Client: The target is a Rap1a immunity protein domain-containing protein from Pseudomonadota.

Target sequence: MKKVLILLAALGAFSSLAQAQEKIQVLSTQELVNTCKTPASPESRSFCVGYTTAIYDTYLATRHPQRAKPYICVKQPAPSRDEVIGDFVKFGQTNQQTADKPAAGVFLGFLASRFPCAKK

Starting minibinder: MSFFEYLKKNPESKGYFNAMAYILSEYLSPPEAEEVIEYFKDRLGKEGAKLLREMVKERRRSS

The two are predicted to dock like this:
């Protein structure tokens, strides 16, 4: 019966659509380093600026209403965005053990190291 | 044009929302993430906040 064959073929076709999952959209540290390093296309540069800015903005929001202890302390005068990004690229290139780790966590750790709060 | 279509044409915003959605979904509980989204609402606008909520939900389902 042709109806039975059509049903089997339809089941097979739906499996291929599942391959377009969003699971790999977690940006790795190596991917962020590659996106941020110079020379960069305008698209890569813009993505890099947006990505790194959002990490810091979100960090600040998690401190704001909670009286939570800061762990990133940027002193004035603050370095330029380009300087911080350049420092991060150098950090990623010299710390290859971070390459496969999620970029947002590594960048936060980098900022904490780059801008330590008072030692006491 | 939807805000999603805007983001596809704006690499800076694409990076911004990608990073923020990741942090909100991975490091915060749903109530905490909602509090942060509300904190940014004036900066992101109504459409930005809606998109960010959708992205956080999608990341949690996909992770």
């Amino acid at each position: 019966m042709k109806k039975v064959l059509i049903l089997l073929a339809a089941l097979g076709a739906f499996s291929s659509l599942a391959q377009a999952q969003e699971k790999i959209q977690v940006l790795s540290t190596q991917e962020l380093v590659n996106t941020c390093k110079t020379p960069a296309s305008p698209e890569s540069r813009s993505f890099c600026v947006g990505y790194t800015t959002a990490i810091y903005d979100t960090y600040l929001a998690t401190r704001h209403p909670q009286r939570a202890k800061p762990y990133i302390c940027v002193k004035q005068p603050a370095p330029s965005r380009d300087e911080v990004i350049g420092d991060f690229v150098k950090f990623g290139q010299t710390n290859q053990q971070t390459a496969d780790k999620p970029a947002a966590g590594v960048f936060l750790g980098f900022l904490a190291s780059r801008f330590p709060c008072a030692k006491k | 044009m939807s805000f999603f279509e805007y983001l596809k044409k704006n690499p800076e915003s694409k990076g911004y929302f990608n990073a923020m959605a990741y942090i909100l979904s991975e490091y915060l509980s749903p109530p905490e993430a909602e509090e942060v989204i509300e904190y940014f609402k004036d900066r992101l606008g109504k459409e930005g906040a809606k998109l960010l909520r959708e992205m956080v939900k999608e990341r949690r389902r996909s992770s």

Consultant: The structures here are computed, so every effect on binding is a prediction rather than a measurement.

Client: What does G15V/A19K in the binder's second helix do?

Consultant: Predicted affinity falls sharply, and the variant has no reliable placement on the target. In the starting design, binder G15 lies against target F47, G50 and Y51, while binder A19 rests on that same tyrosine. Such small residues let two helices approach closely, so a branched valine and a long, charged lysine probably cannot both fit.

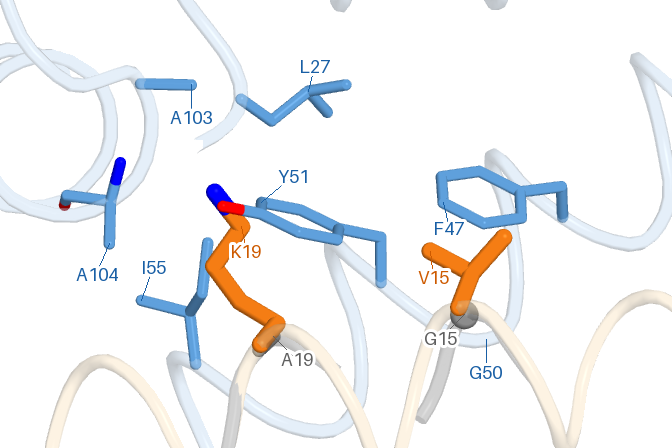
G15V/A19K is overlaid on the earlier pose, with old side chains gray, new ones orange, and target residues, including F47, G50 and Y51, blue. In every panel, a dashed line is a polar contact in that particular model; some don't hold up in repeat predictions, and the text doesn't count them.

Client: How about K14I/Y39F, in helices 2 and 3?

Consultant: It scores far below the starting design, which remains the current lead. Binder K14 originally contacts target F47, and binder Y39 meets target A61. Both replacements look reasonable beside nonpolar partners, but no trustworthy complex emerges, so the contacts cannot explain the loss.

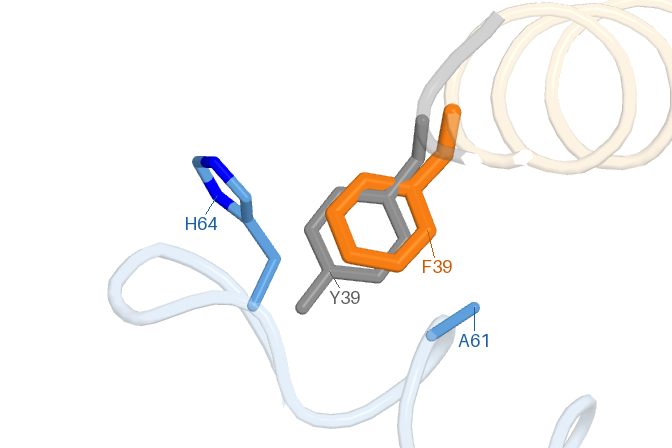
Y39F is shown beside target A61 and H64.

Client: And G15M/Y22V, both in helix 2?

Consultant: This variant is predicted to bind much worse, with no dependable pose. Binder Y22 normally covers target V26, P102 and A104, and valine has less reach. Methionine, meanwhile, adds a long side chain where glycine sits close to the target helix. Crowding is plausible, though either mutation could be responsible.

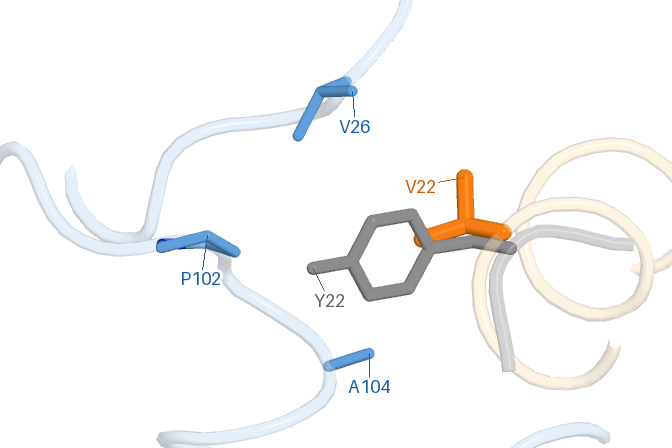
Y22V is overlaid on the earlier pose near target V26, P102 and A104.

Client: What happens with E12N/E58Q?

Consultant: Predicted affinity falls steeply. In the current lead, binder E12 in helix 2 touches target S46, while binder E58 in helix 4 has no consistent partner. Each mutation replaces a negative charge with a neutral amide, but the variant's placement is too uncertain to show why that matters.

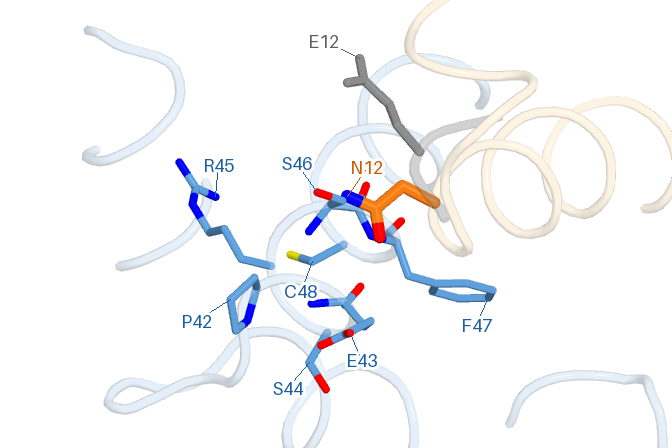
E12N is superimposed on the earlier pose near target E43, S46 and F47.

Client: What about Y16R/Y39F?

Consultant: It scores far below the current lead and finds no convincing pose. Binder Y16, in helix 2, ordinarily lies across target G50, T53, A54 and D57 and hydrogen-bonds to the aspartate. Arginine could pair with an acid in principle, but probably cannot replace the ring's broad fit. The share due to Y39F is unknown.

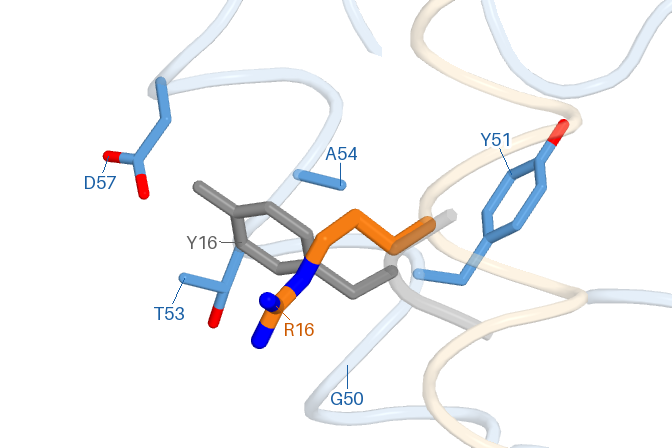
Y16R appears with target G50, Y51, T53, A54 and D57.

Client: How does K14L/A19W fare?

Consultant: It is predicted to bind far worse. Binder L14 keeps the contact with target F47. The tryptophan reaches beyond alanine's partner, target Y51, to A54, I55 and A104, and hydrogen-bonds to target T58. However, the binder shifts: its P11 leaves target E43, and its Y22 leaves target P102 and A104. The large ring seems to gain local contacts at the expense of the overall fit.

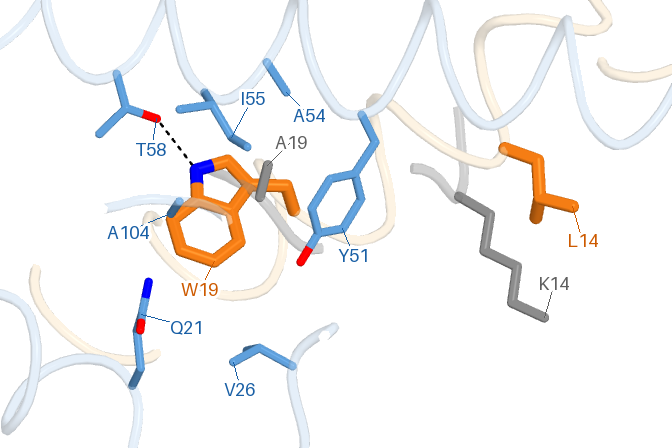
A19W and K14L are shown with target residues including Y51, A54, I55 and T58.

Client: And K14R/Y22E?

Consultant: Predicted affinity rises, making this the current lead. Binder R14 still lies against target F47, and binder E22 retains target V26 and A104 while giving up P102. Binder E58 also picks up target I24. Arginine preserves the positive charge and offers a flat group that may suit an aromatic neighbor, but neither mutation can be credited separately.

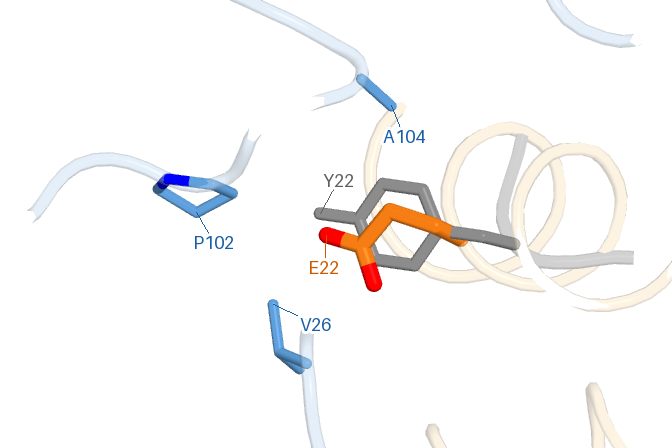
Y22E is shown near target V26, P102 and A104.

Client: With those carried forward, what does E12S/L51Y do?

Consultant: The variant scores far below the current lead. Serine keeps glutamate's contact with target S46, and binder position 51, in helix 4, has no stable target partner before or after. Elsewhere, binder F40 loses target T58, and binder E58 loses target I24. That suggests an indirect disturbance, though the contacts hardly account for so large a drop.

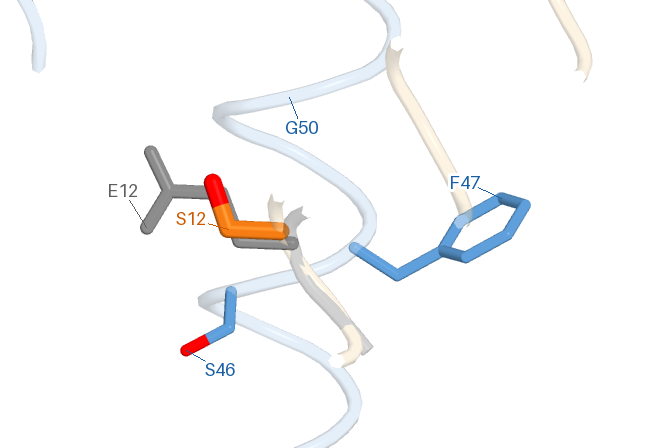
E12S is shown near target S46, F47 and G50, with the old binder overlaid on the new pose.

Client: What about E35R/F40L in helix 3?

Consultant: Predicted affinity falls a long way. Reversing the charge of binder E35 removes its salt bridge to target R67. Binder F40 spans target D57, T58 and A61, whereas leucine reaches only D57. The pose also moves, pulling binder P11 and E12 off target S46. Either local loss might unseat the binder.

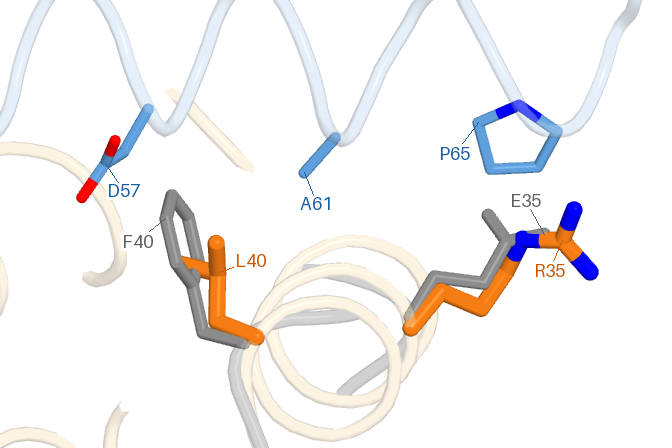
F40L and E35R appear near target D57, A61 and P65, with the old binder overlaid on the new pose.

Client: And R59L/S62Q in helix 4?

Consultant: This variant is predicted to bind better and becomes the current lead. Leucine keeps arginine's contact with target I24, plausibly as a better match for that nonpolar loop residue. Where serine only grazes I24, the longer glutamine hydrogen-bonds to its backbone and lies against target K23. Binder M55 also gains target I24, and binder E22 gains target Y51. Together, the mutations appear to secure helix 4 against the loop.

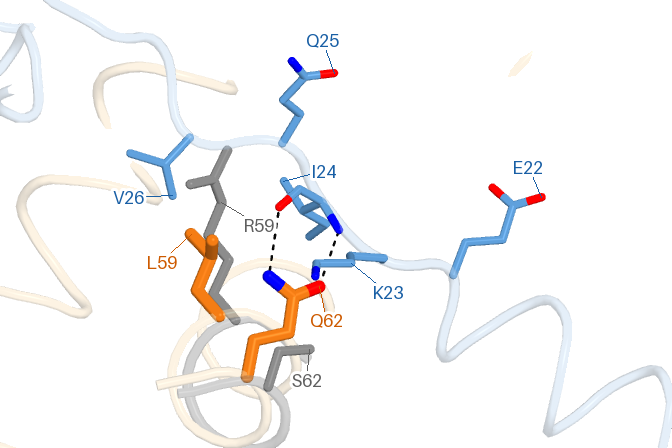
R59L and S62Q are shown beside target E22, K23, I24, Q25 and V26.

Client: Building on that, how does Y39R/Q62W do?

Consultant: It scores below the current lead. Arginine trades tyrosine's packing against target A61 for a hydrogen bond to its backbone and a contact with target H64. Tryptophan loses glutamine's hold on target K23 and I24, and binder E58 and F40 lose target I24 and T58, respectively. Those losses may outweigh what arginine adds.

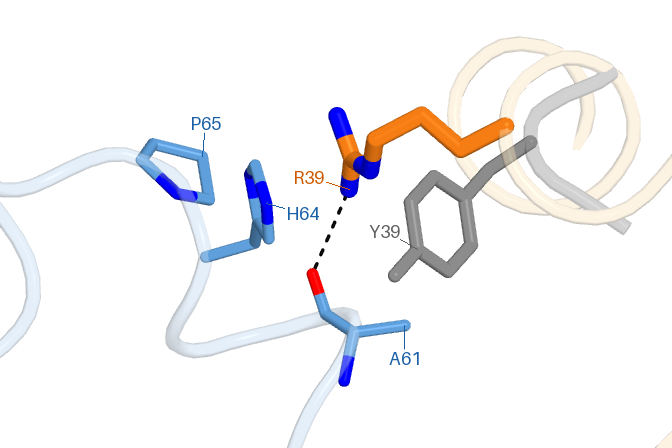
Y39R appears beside target A61, H64 and P65.

Client: What is the result for G15A/Y16R?

Consultant: Predicted affinity falls sharply. Alanine presses more fully than glycine against target F47, G50 and Y51, but arginine retains only target A54, losing tyrosine's hydrogen bond to D57. Binder R14 and N18 also lose target F47 and Y51, respectively. Even a methyl group may wedge the helices apart, although the missing tyrosine could explain much of this.

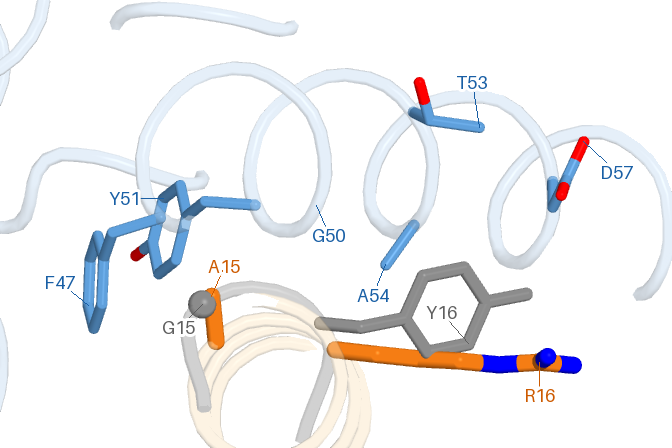
Y16R and G15A are shown with target residues including F47, Y51, A54 and D57.

Client: And F4R/S63Q, near the binder's two ends?

Consultant: Predicted affinity is essentially unchanged, so neither mutation is kept. Neither original residue engages the target consistently. Binder R4 merely brushes target E22, and binder Q63 remains free, which fits both positions being peripheral.

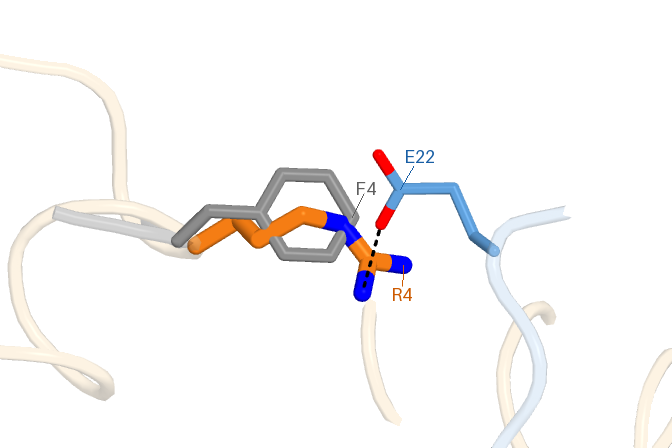
F4R is shown near target E22.

Client: What does G15S/A19F give?

Consultant: It is predicted to bind much worse, and its position on the target is unresolved. Both mutations enlarge small binder residues that face target Y51 in the current lead. As with G15V/A19K, lack of room is a reasonable inference.

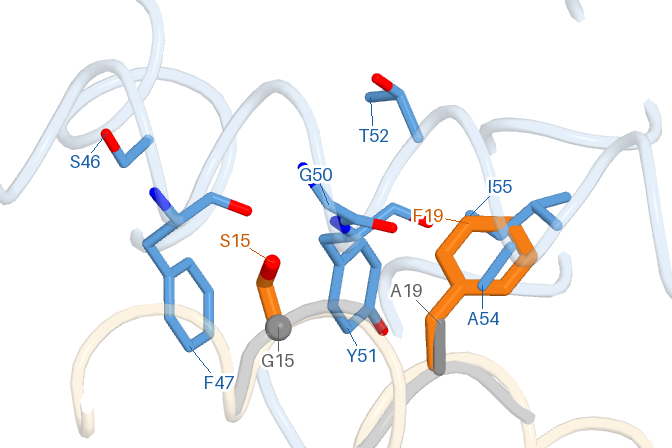
A19F and G15S are overlaid on the earlier pose near target F47, G50, Y51 and I55.

Client: How about Y16L/E22W?

Consultant: That scores far below the current lead. Of tyrosine's partners, leucine keeps only target A54. Tryptophan covers target V26, P102, A104 and G105, but gives up binder E22's hydrogen bonds to target Y51 and the L27 backbone. Despite new contacts elsewhere, binder P11 leaves target E43, S46 and F47. Extra nonpolar contact apparently cannot replace these specific interactions.

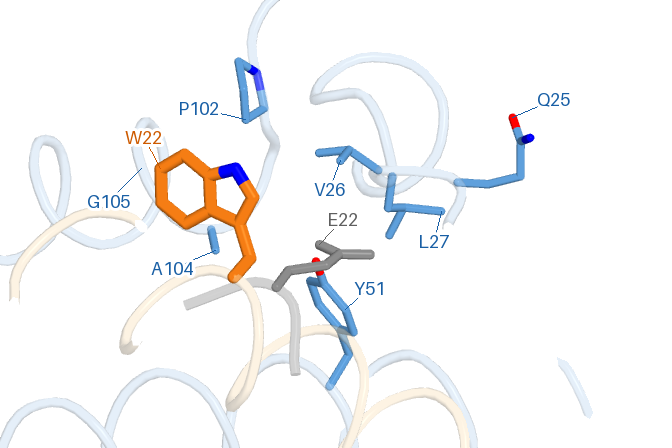
E22W appears with target residues including V26, L27, Y51 and A104.

Client: And E12Y/G15N?

Consultant: Predicted affinity falls heavily. Binder position 12 switches from target S46 to G50, and asparagine contacts only F47 among glycine's target neighbors. Binder P11 loses its patch, while binder I23 and L24 gain target L108 and T58, respectively. Added bulk may lift the beginning of helix 2 away.

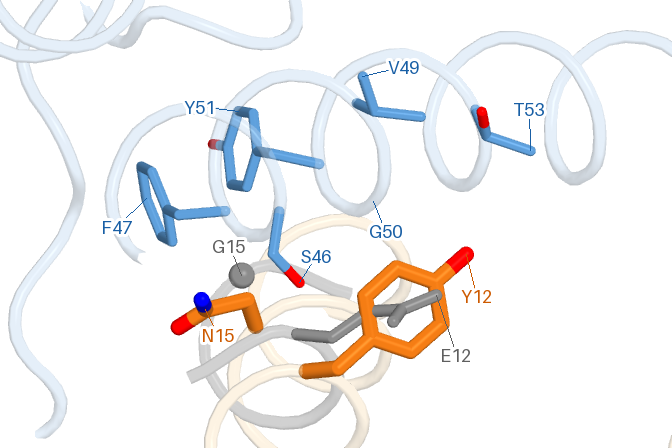
E12Y and G15N are shown with target residues including S46, F47 and G50.

Client: What happens with E12P/F40P?

Consultant: The variant is predicted to bind far worse. Neither proline holds the target, so contacts with target S46, D57, T58 and A61 vanish from those positions. Binder P11 also detaches, although binder S13 gains a hydrogen bond to the target S46 backbone. Proline lacks the backbone hydrogen that helices use for bonding, so distortion may compound the lost packing.

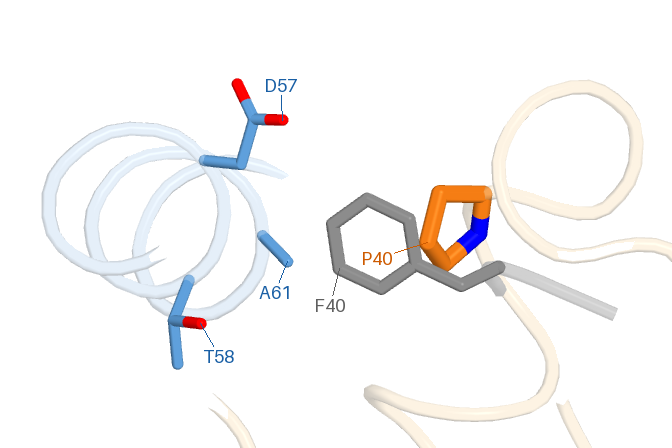
F40P is shown beside target D57, T58 and A61.

Client: What about E22Q/E35I?

Consultant: It scores about level with the current lead, which stays. Glutamine touches target A104 in place of glutamate's hydrogen bonds to target L27 and Y51. Binder E35 has no lasting partner in this lead, and isoleucine only skims target P65 and Q66. New contacts may compensate: binder N18 hydrogen-bonds to the target Q25 backbone, and binder A19 meets target I55.

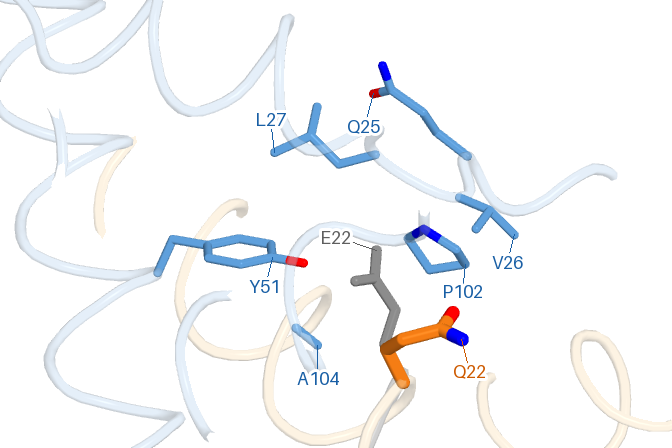
E22Q appears with target residues including Q25, L27, Y51 and A104.

Client: And G15Y/Y39T?

Consultant: Predicted affinity falls far below that of the current lead. The new tyrosine meets target F47 without glycine's closeness to G50 and Y51, and threonine loses the contact with target A61. The binder shifts, gaining contacts farther along helix 2 while its P11 comes away. Crowding at binder position 15 again fits, though Y39T may contribute.

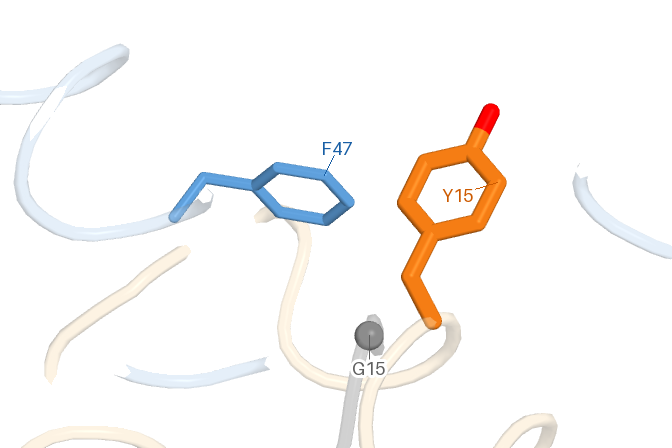
G15Y is shown near target F47, with the old binder overlaid on the new pose.

Client: Which design is best overall?

Consultant: The one carrying K14R/Y22E/R59L/S62Q. It is predicted to bind far better than the start, with a confidently modeled interface.

Final sequence: MSFFEYLKKNPESRGYFNAMAEILSEYLSPPEAEEVIEYFKDRLGKEGAKLLREMVKELRRQS

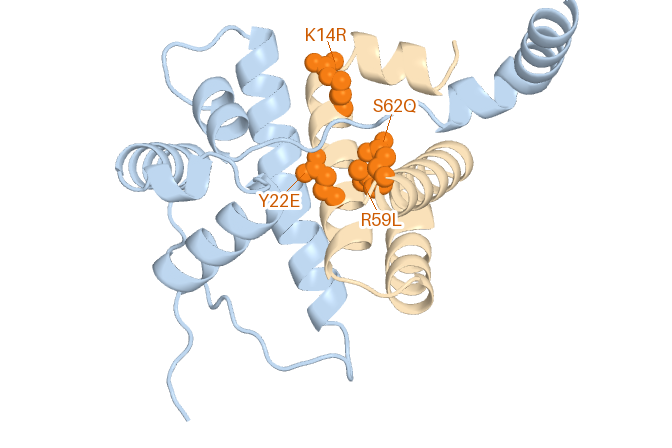
The final complex shows the target in pale blue and the binder in pale orange, with side chains that differ from the start as orange spheres.

Client: So what does this target want from a binder?

Consultant: The predictions favor helix 2 lying close along the target helix, with small residues at binder G15 and A19. Binder Y16 supplies a ring over target G50, T53 and A54 and a hydrogen bond to D57. Binder P11 and E12 sit by target S46, while binder R14 contacts target F47 and forms a salt bridge with target E43. At binder position 22, glutamate offers hydrogen bonds, though a variant with glutamine scores similarly.

On helix 3, they favor aromatic F40 and Y39 around target A61, with binder R43 pairing with target D57. On helix 4, they favor nonpolar M55 and L59 against target I24, and Q62 bonding to its backbone.

Because the mutations come in pairs, these individual preferences are inferences. The predictions argue against enlarging binder positions 15 and 19, removing the rings at 16 and 40, replacing E12, or adding contacts at the cost of lifting binder P11 off the target.